Researcher: The site on this ABM domain-containing protein from Planctomycetota mixes greasy helical side chains with lysines and the polar backbone of neighbouring strands. A nanobody has to cover the grease without stranding charges or hydrogen-bonding groups.

The target sequence is: MSVLSVFHIEVHPEQEKAFVADVLATFPIAQKQKGLKGAKAYVPVGEKYKYLLITEWESEKDIKNWMENPDHKKVIAKAGKYVKDHCIKRYSPK

The starting nanobody is: QVQLQESGGGLVQAGGSLRLSCAASGNTSRTNLMGWYRQAPGKEREFVAAIFGEDRKYYADSVKGRFTISRDNAKNTVYLQMNSLKPEDTAVYYCASIDDLYWGQGTQVTVSS

The predicted pose of the binder on its target:
């Protein structure tokens, strides 16, 4: 039974390139994370500096483990400098 | 399942150029975020460049101004133009479908002086 993590991010325009590069640098670690089933990234049509990231996981526990991963936490700790606004929600089929 | 095949690697002298290609096949319906990563011996795989959608391009600081990522959607192919190559660019270069969490097999780039 899968769980979706839906993450909406808005970044400061002057920080966008740095933010995206830092996030992309985590891909090798994220790709090996247990329980990760898929990831899709989108941008809003006609808008800039906003991102929608949808990840699919085997369980909510796997999401929690990812959030506690030390390398991921380093990127999260830097995110305050880049991120203007964000929202995260978790969804399951039911 | 997406399949990725890199090509265009080889041996080149410092200051030279190479163009890498990454042909995507299989289930390619959602390849919005494609990228290149590289791994030198004894090092972790590191980010090089990515293209999001048609024209949003991102680069690692170490390659900015020297490398250009592009894509041809009609061919389902992503390219990495590598100019002004340096010995520290020597690595296996991997294409990634970041959306689909897949790596290609890699292509060796060796830059000699």
């Amino acid at each position: 039974m899968s769980v979706l993590s839906v993450f909406h991010i808005e970044v400061h325009p002057e920080q966008e390139k740095a933010f995206v590069a830092d996030v992309l640098a985590t891909f090798p670690i994220a790709q090996k994370q247990k329980g990760l089933k898929g990831a899709k990234a989108y941008v809003p049509v006609g808008e800039k500096y906003k991102y929608l990231l949808i990840t699919e996981w085997e369980s909510e526990k796997d999401i929690k483990n990812w959030m506690e991963n030390p390398d991921h936490k380093k990127v999260i700790a830097k995110a305050g400098k880049y991120v203007k606004d964000h929202c995260i929600k978790r969804y399951s089929p039911k | 399942q997406v399949q990725l095949q890199e090509s265009g690697g080889g041996l080149v002298q410092a200051g030279g150029s190479l163009r890498l290609s990454c042909a995507a096949s299989g289930n390619t319906s959602r390849t919005n975020l494609m990228g290149w990563y590289r791994q030198a011996p004894g090092k972790e795989r590191e980010f090089v460049a990515a293209i999001f959608g048609e024209d949003r391009k991102y680069y690692a600081d170490s390659v900015k101004g020297r490398f250009t990522i592009s894509r041809d959607n009609a061919k389902n192919t992503v390219y990495l133009q590598m100019n002004s190559l340096k010995p520290e660019d020597t690595a296996v270069y991997y294409c990634a479908s970041i959306d689909d969490l897949y790596w290609g097999q890699g292509t060796q780039v060796t830059v000699s002086s």

Modeller: All structures and binding outcomes here are computed, not measured. Numbering runs sequentially along each chain, with no antibody scheme. Every substitution is in the binder, and each mutant is compared with the parent sequence, the best design so far.

Researcher: Is binding gained or reduced with Leu101Ala?

Modeller: Greatly reduced, by prediction. In CDR3, Leu101 rests against the target's Phe27, Leu36 and Gly38, and its backbone hydrogen-bonds to Gln31. Alanine only touches Gln31. The binder shifts, and its framework loses Tyr37's packing on the target's Phe27 and Pro28. Leucine's bulk probably helps hold that arrangement.

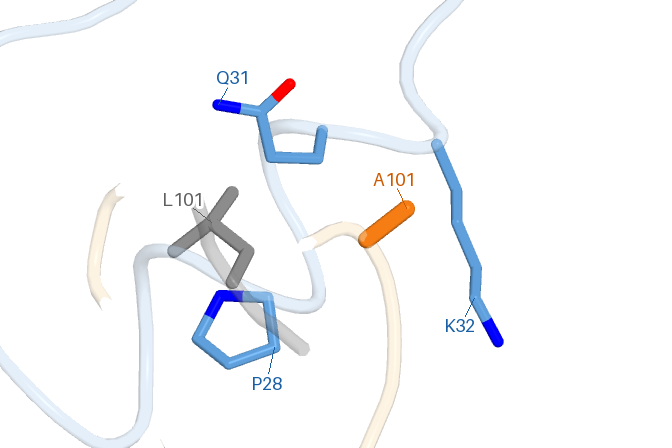
Leu101Ala near target Pro28, Gln31 and Lys32, with the old binder overlaid on the new pose (old side chain gray, new orange, target blue). The close-ups each come from a single predicted structure, whose polar contacts are dashed; a bond that most other predictions lack is treated as absent in the text.

Researcher: What consequence does Tyr58Leu have?

Modeller: Predicted binding weakens. Tyr58, in CDR2, hydrogen-bonds to the target's Glu16 and Tyr51 and lies against Glu16, Lys17, Val20 and Leu24. Leucine, lacking the ring and hydroxyl, keeps only Lys17 and Val20. The shifted binder gains salt bridges to the target's Glu16 and Lys17, but these apparently cannot compensate.

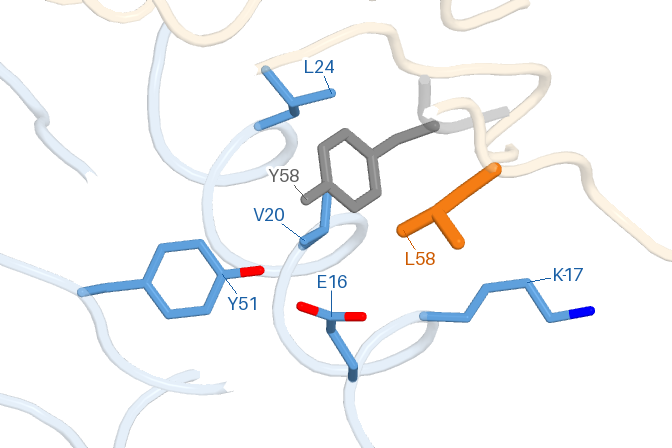
Tyr58Leu with target Glu16, Lys17, Val20, Leu24 and Tyr51.

Researcher: If the parent sequence acquires Leu33Val, Tyr58Gly, Ala96Thr and Tyr102Lys, which way would binding move?

Modeller: Downward, the model suggests. Gly58 gives up the tyrosine's hydrogen bonds and packing. Binder position 33 trades the target's Leu24 for Phe27, Thr96 trades Phe27 for a hydrogen bond to Gln31, and Lys102 finds no lasting partner. Losing Tyr58 is a plausible cause, though not isolated here.

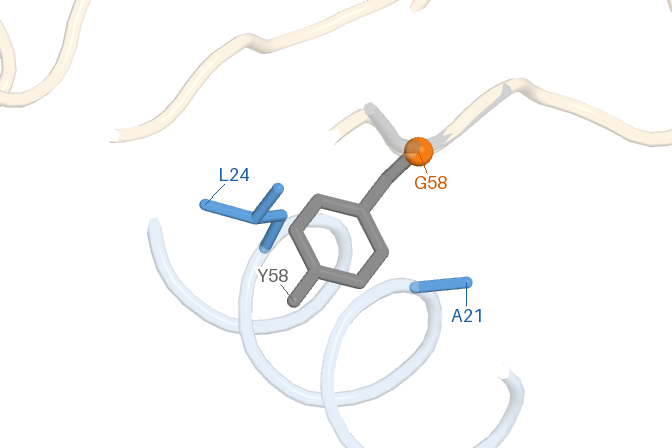
Tyr58Gly near target Ala21 and Leu24, with the old binder overlaid on the new pose.

Researcher: I'm worried that Arg30Ser, Phe52Tyr, Asp99Ser and Leu101Asp might wreck binding. Should I be?

Modeller: Yes, binding is predicted to worsen. Ser30 removes a positive charge near the target's Lys40, but neither new serine makes steady contact. Tyr52 loses phenylalanine's hold on the target's Tyr42, Val43 and Tyr51. Asp101 hydrogen-bonds to the target's Gln31 but leaves Leu36 and Gly38, and its charge probably sits poorly against Phe27.

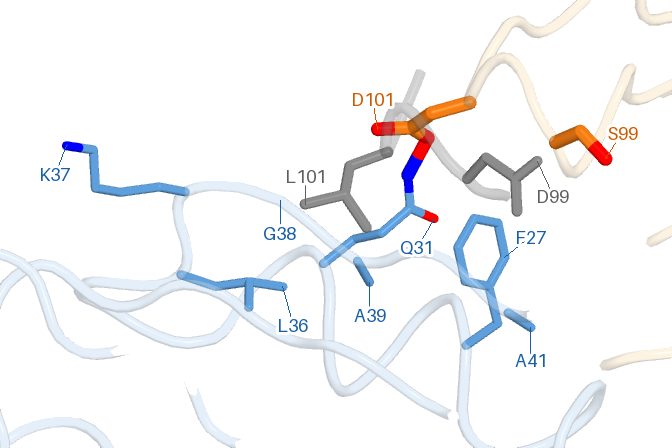
Leu101Asp and Asp99Ser with target Phe27, Gln31, Leu36 and Ala39.

Researcher: Are Phe52Tyr, Glu54Asp, Asp99Ser and Leu101Asp together likely to be harmful?

Modeller: Yes, likely very harmful, with no reliable complex predicted. This again puts a carboxylate in place of the hydrophobic Leu101. Compared with the previous mutant, it retains Arg30 and shortens Glu54, which has no steady partner, so the contacts don't explain the steeper fall.

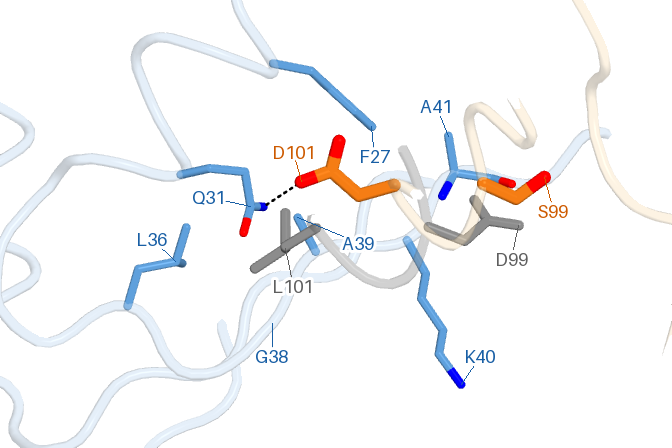
Leu101Asp and Asp99Ser with target Phe27, Gln31, Ala39 and Lys40.

Researcher: True or false: with Arg30Ile, Asn32Ser, Tyr58Arg and Tyr102Phe, the nanobody binds less well than the parent sequence.

Modeller: True, far less well by prediction, and it finds no dependable placement. Asn32 and Tyr102 offer little contact to lose. Arg58 would bring a positive charge to where the tyrosine meets the target's Lys17 and Val20, a plausible mismatch, though the other substitutions may contribute.

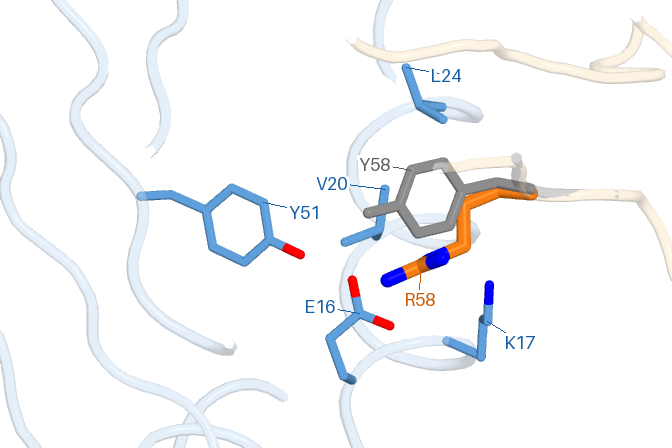
Tyr58Arg, overlaid on the earlier pose, with target Glu16, Lys17, Val20, Leu24 and Tyr51.

Researcher: Is binding gained or reduced with Leu33His, Phe52Val, Tyr58Asp and Ser97Arg?

Modeller: Sharply reduced in the prediction, with no trustworthy pose. Both CDR2 rings in contact with the target go, and polar histidine replaces a leucine lying on the target's Leu24. Arg97 adds charge where serine grazes the target's Phe27. Together they probably leave the hydrophobic surface poorly covered.

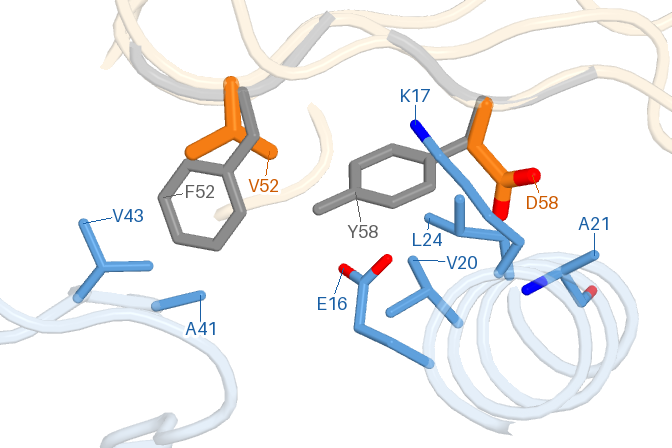
Tyr58Asp and Phe52Val, overlaid on the earlier pose, with target Lys17, Val20, Leu24 and Val43.

Researcher: What do Arg30Ser, Thr31Leu, Phe52Tyr and Lys57Thr do to binding?

Modeller: Predicted binding is about unchanged. Tyr52 exchanges phenylalanine's contacts for packing on the target's Ala41 and a hydrogen bond to its backbone. Thr57 keeps the bond to the target's Lys17, which uses the binder's main chain and so need not depend on lysine. Ser30 only brushes the target's Lys40, and Leu31 stays unengaged.

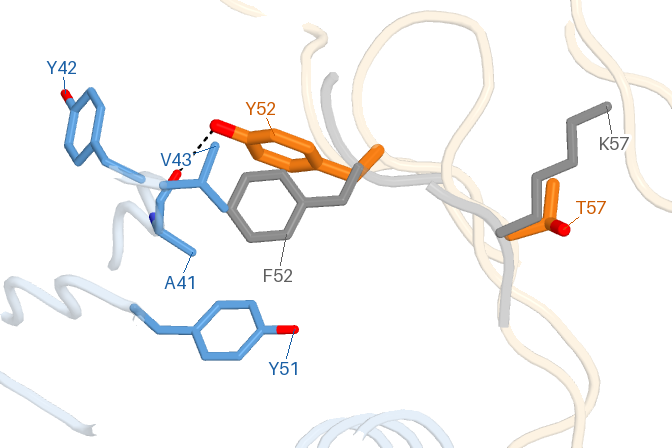
Phe52Tyr and Lys57Thr with target Ala41, Tyr42, Val43 and Tyr51.

Researcher: Suppose the parent sequence takes Arg30Ser, Phe52Tyr, Asp99Ser and Asp100Thr. Where would binding go?

Modeller: Downward, according to the model. Tyr52 again bonds to the backbone of the target's Ala41, and Ser99 skims Ala39 just as aspartate does. Ser30 and Thr100 have no regular partners. The first two substitutions are tolerated in the previous mutant, and the contacts leave this decline unexplained.

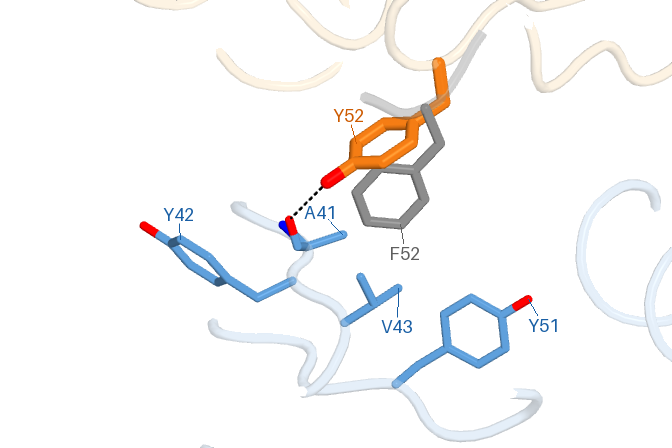
Phe52Tyr with target Ala41, Tyr42, Val43 and Tyr51.

Researcher: Should I worry that Ile98Trp might wreck binding?

Modeller: No, it is predicted to leave binding about the same. Ile98, in CDR3, touches the target's Phe27, while the larger indole also reaches Leu24, Thr26 and Ala30. However, binder Phe47 leaves the target's Ala21 and Ala25, and binder Arg45 leaves Pro28. Gains and losses seem to cancel, and isoleucine stays.

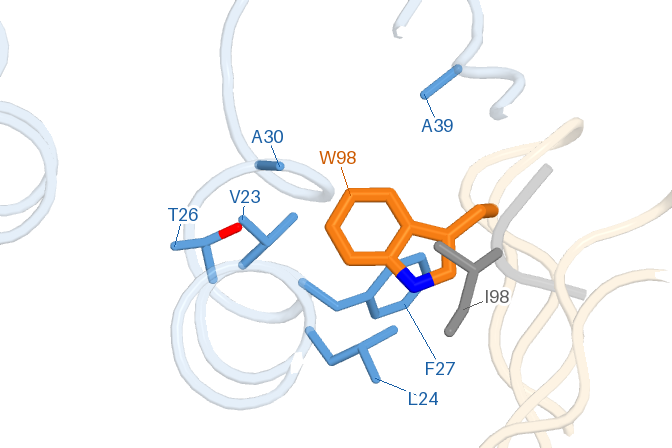
Ile98Trp with target Leu24, Thr26, Phe27 and Ala30.

Researcher: Is Asn32Gly likely to be harmful?

Modeller: Yes, the predicted loss is large. Asn32, in CDR1, has no steady target contact, and glycine merely grazes the target's Ala41. Yet the binder moves, and its Tyr37 loses the hydrogen bond to the target's Leu24 backbone and the packing on Phe27 and Pro28. Asparagine may support a loop shape that flexible glycine cannot.

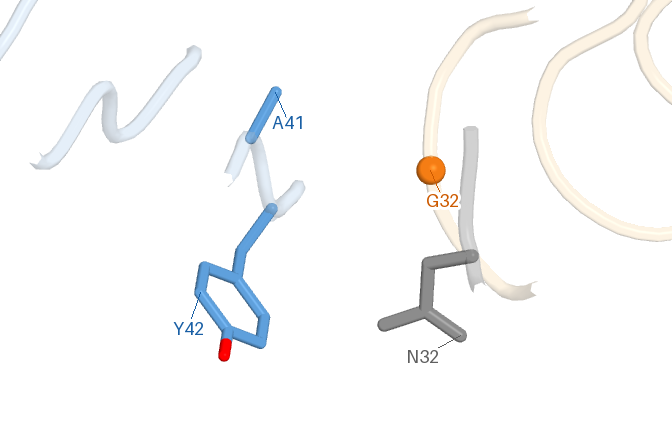
Asn32Gly with target Ala41 and Tyr42.

Researcher: True or false: Ala96Val, Ser97Asp, Asp100Gly and Tyr102Phe leave the nanobody binding less well.

Modeller: True, the modelled binding is much weaker. Ala96 fits against the target's Phe27, whereas Val96 only skims Leu24. Asp97 and Gly100 make no lasting contact, and Phe102 brushes the target's Gln31. Framework residues Arg45 and Phe47 also lose packing. Crowding or a reshaped CDR3 could be responsible.

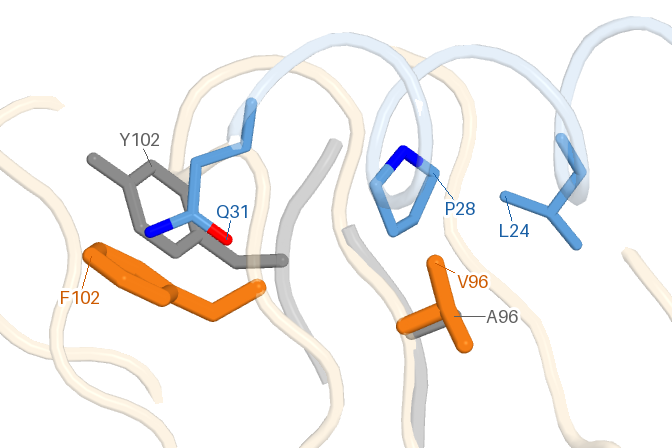
Ala96Val and Tyr102Phe near target Leu24, Pro28 and Gln31, with the old binder overlaid on the new pose.

Researcher: Is binding gained or reduced with Arg30Pro?

Modeller: Heavily reduced, by prediction. Proline removes the like charge near the target's Lys40 but makes no steady contact, and the binder slides, pulling its Tyr37 off the target's Phe27 and Pro28. Since a mutant with Ser30 holds level, proline's constraint on the CDR1 backbone is a likelier cause than losing arginine.

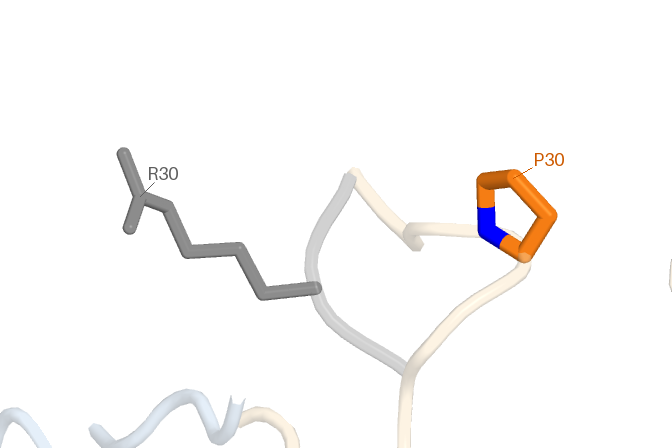
Arg30Pro, with the old binder overlaid on the new pose and no target residue close enough to draw.

Researcher: What follows from Arg30His, Leu33Asn, Arg56Ser and Ile98Asn?

Modeller: Predicted binding becomes far weaker, and the placement is too uncertain to read. In the parent sequence, Leu33, Arg56 and Ile98 lie against the target's Leu24, Val43 and Phe27, respectively. Small polar replacements would cover these poorly, and burying asparagine's amide without a partner is costly. No single substitution can be blamed.

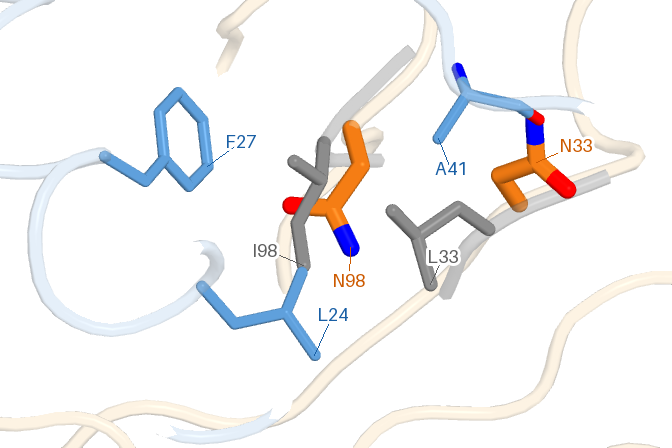
Ile98Asn and Leu33Asn with target Leu24, Phe27 and Ala41.

Researcher: If the parent sequence acquires Arg30Lys, Arg56Leu, Tyr59Glu and Asp99Ser, which way would binding move?

Modeller: Upward, the model suggests, and this mutant becomes the parent sequence. Ser99 hydrogen-bonds to the backbone of the target's Ala39, which aspartate only skims. Lys30 just brushes the target's Lys40, perhaps easing repulsion, while Leu56 and Glu59 graze Val43 and Ala21. Binder Tyr58 loses its bond to the target's Glu16, and binder Leu101 leaves Phe27. Ser99 also appears in poorer mutants, so the credit belongs to the combination.

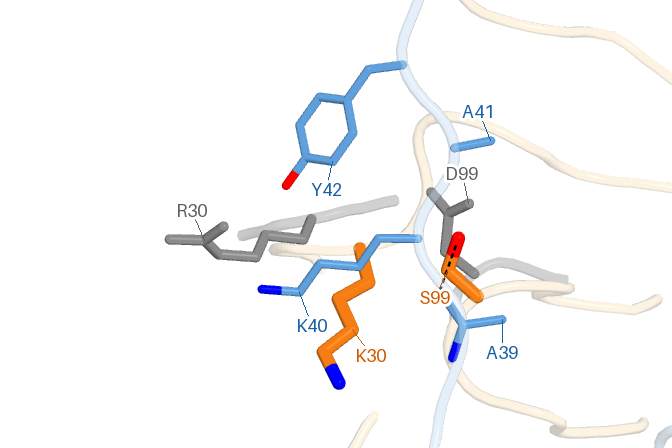
Asp99Ser and Arg30Lys with target Ala39, Lys40, Ala41 and Tyr42.

Researcher: I'm worried about Leu33Tyr, Ala50Val, Lys57Trp and Ala96Ile. Should I be?

Modeller: Yes, binding is predicted to fall steeply, with no convincing complex. Every side chain grows. Binder Leu33 and Ala50 already skim the target's Leu24, and binder Ala96 sits against Phe27, so added bulk may push the surfaces apart. Trp57's part is unclear, since that position binds through its backbone.

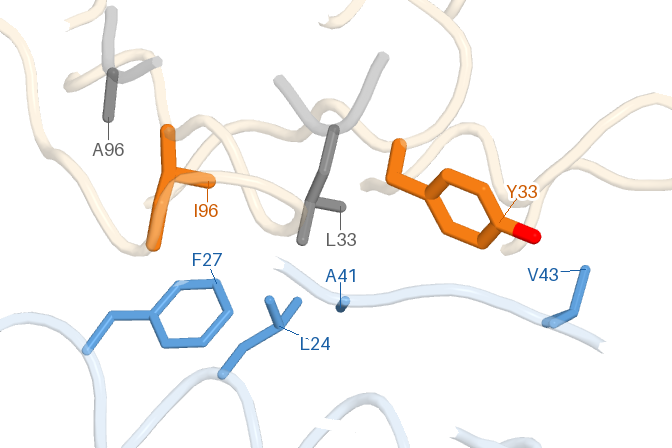
Leu33Tyr and Ala96Ile with target Leu24, Phe27, Ala41 and Val43.

Researcher: Is Ser99Glu likely to be harmful?

Modeller: No, it is predicted to help, and it joins the parent sequence. Serine hydrogen-bonds to the target's Ala39 backbone. Glutamate pairs with Ala39 main chain to main chain, lies along Ala39 and Lys40, and hydrogen-bonds to the Ala41 backbone. The original aspartate has the same charge but hardly makes contact, so the extra reach probably matters.

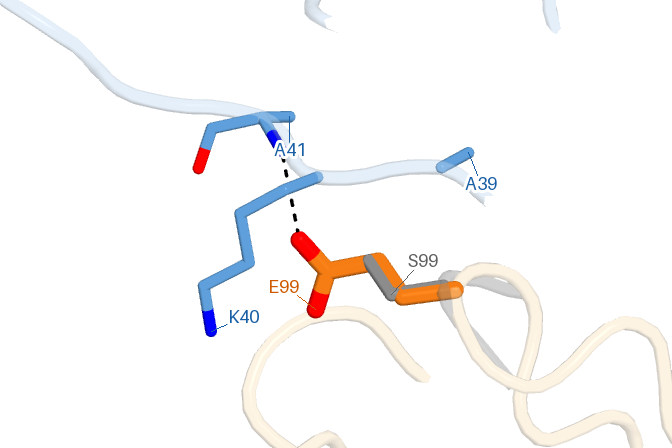
Ser99Glu with target Ala39, Lys40 and Ala41.

Researcher: True or false: with Tyr102Trp, the nanobody binds less well than the parent sequence.

Modeller: False, it is predicted to bind about as well. Both rings only graze the target's Phe27, so the larger one apparently adds no useful packing. Tyrosine stays.

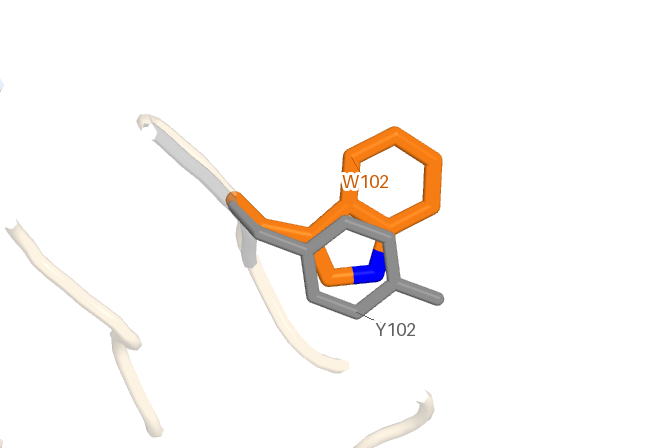
Tyr102Trp, with no target residue close enough to draw.

Researcher: Which design comes out best overall?

Modeller: The one carrying Arg30Lys, Arg56Leu, Tyr59Glu and Asp99Glu. It is predicted to bind far better than the start, with a confidently modelled interface in which Lys30 also hydrogen-bonds to the target's Ala39 backbone.

Its sequence is: QVQLQESGGGLVQAGGSLRLSCAASGNTSKTNLMGWYRQAPGKEREFVAAIFGEDLKYEADSVKGRFTISRDNAKNTVYLQMNSLKPEDTAVYYCASIEDLYWGQGTQVTVSS

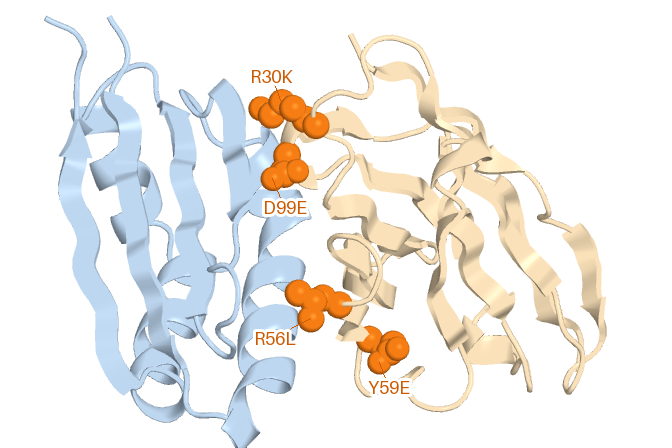
The final complex, with the target pale blue, the binder pale orange and side chains that differ from the start as orange spheres.

Researcher: So what does this target want from a binder?

Modeller: The predictions favor hydrophobic cover for the target's Leu24, Phe27 and Pro28, shared among framework Tyr37, Arg45, Phe47 and Trp103, a small Ala96, and isoleucine or tryptophan at 98. They favor tyrosine at binder position 58, combining ring packing with a hydrogen bond, an aromatic ring at 52, and leucine at 101. Along the target's Ala39 to Ala41 strand, they favor a long polar residue, Glu99, that reaches the backbone.

They disfavor proline at binder position 30, glycine at 32, and trimming Tyr58 or Leu101. Less certainly, since these substitutions come in groups, they argue against polar side chains at 33 and 98, charges at 58 and 101, and extra bulk at 33, 50 and 96.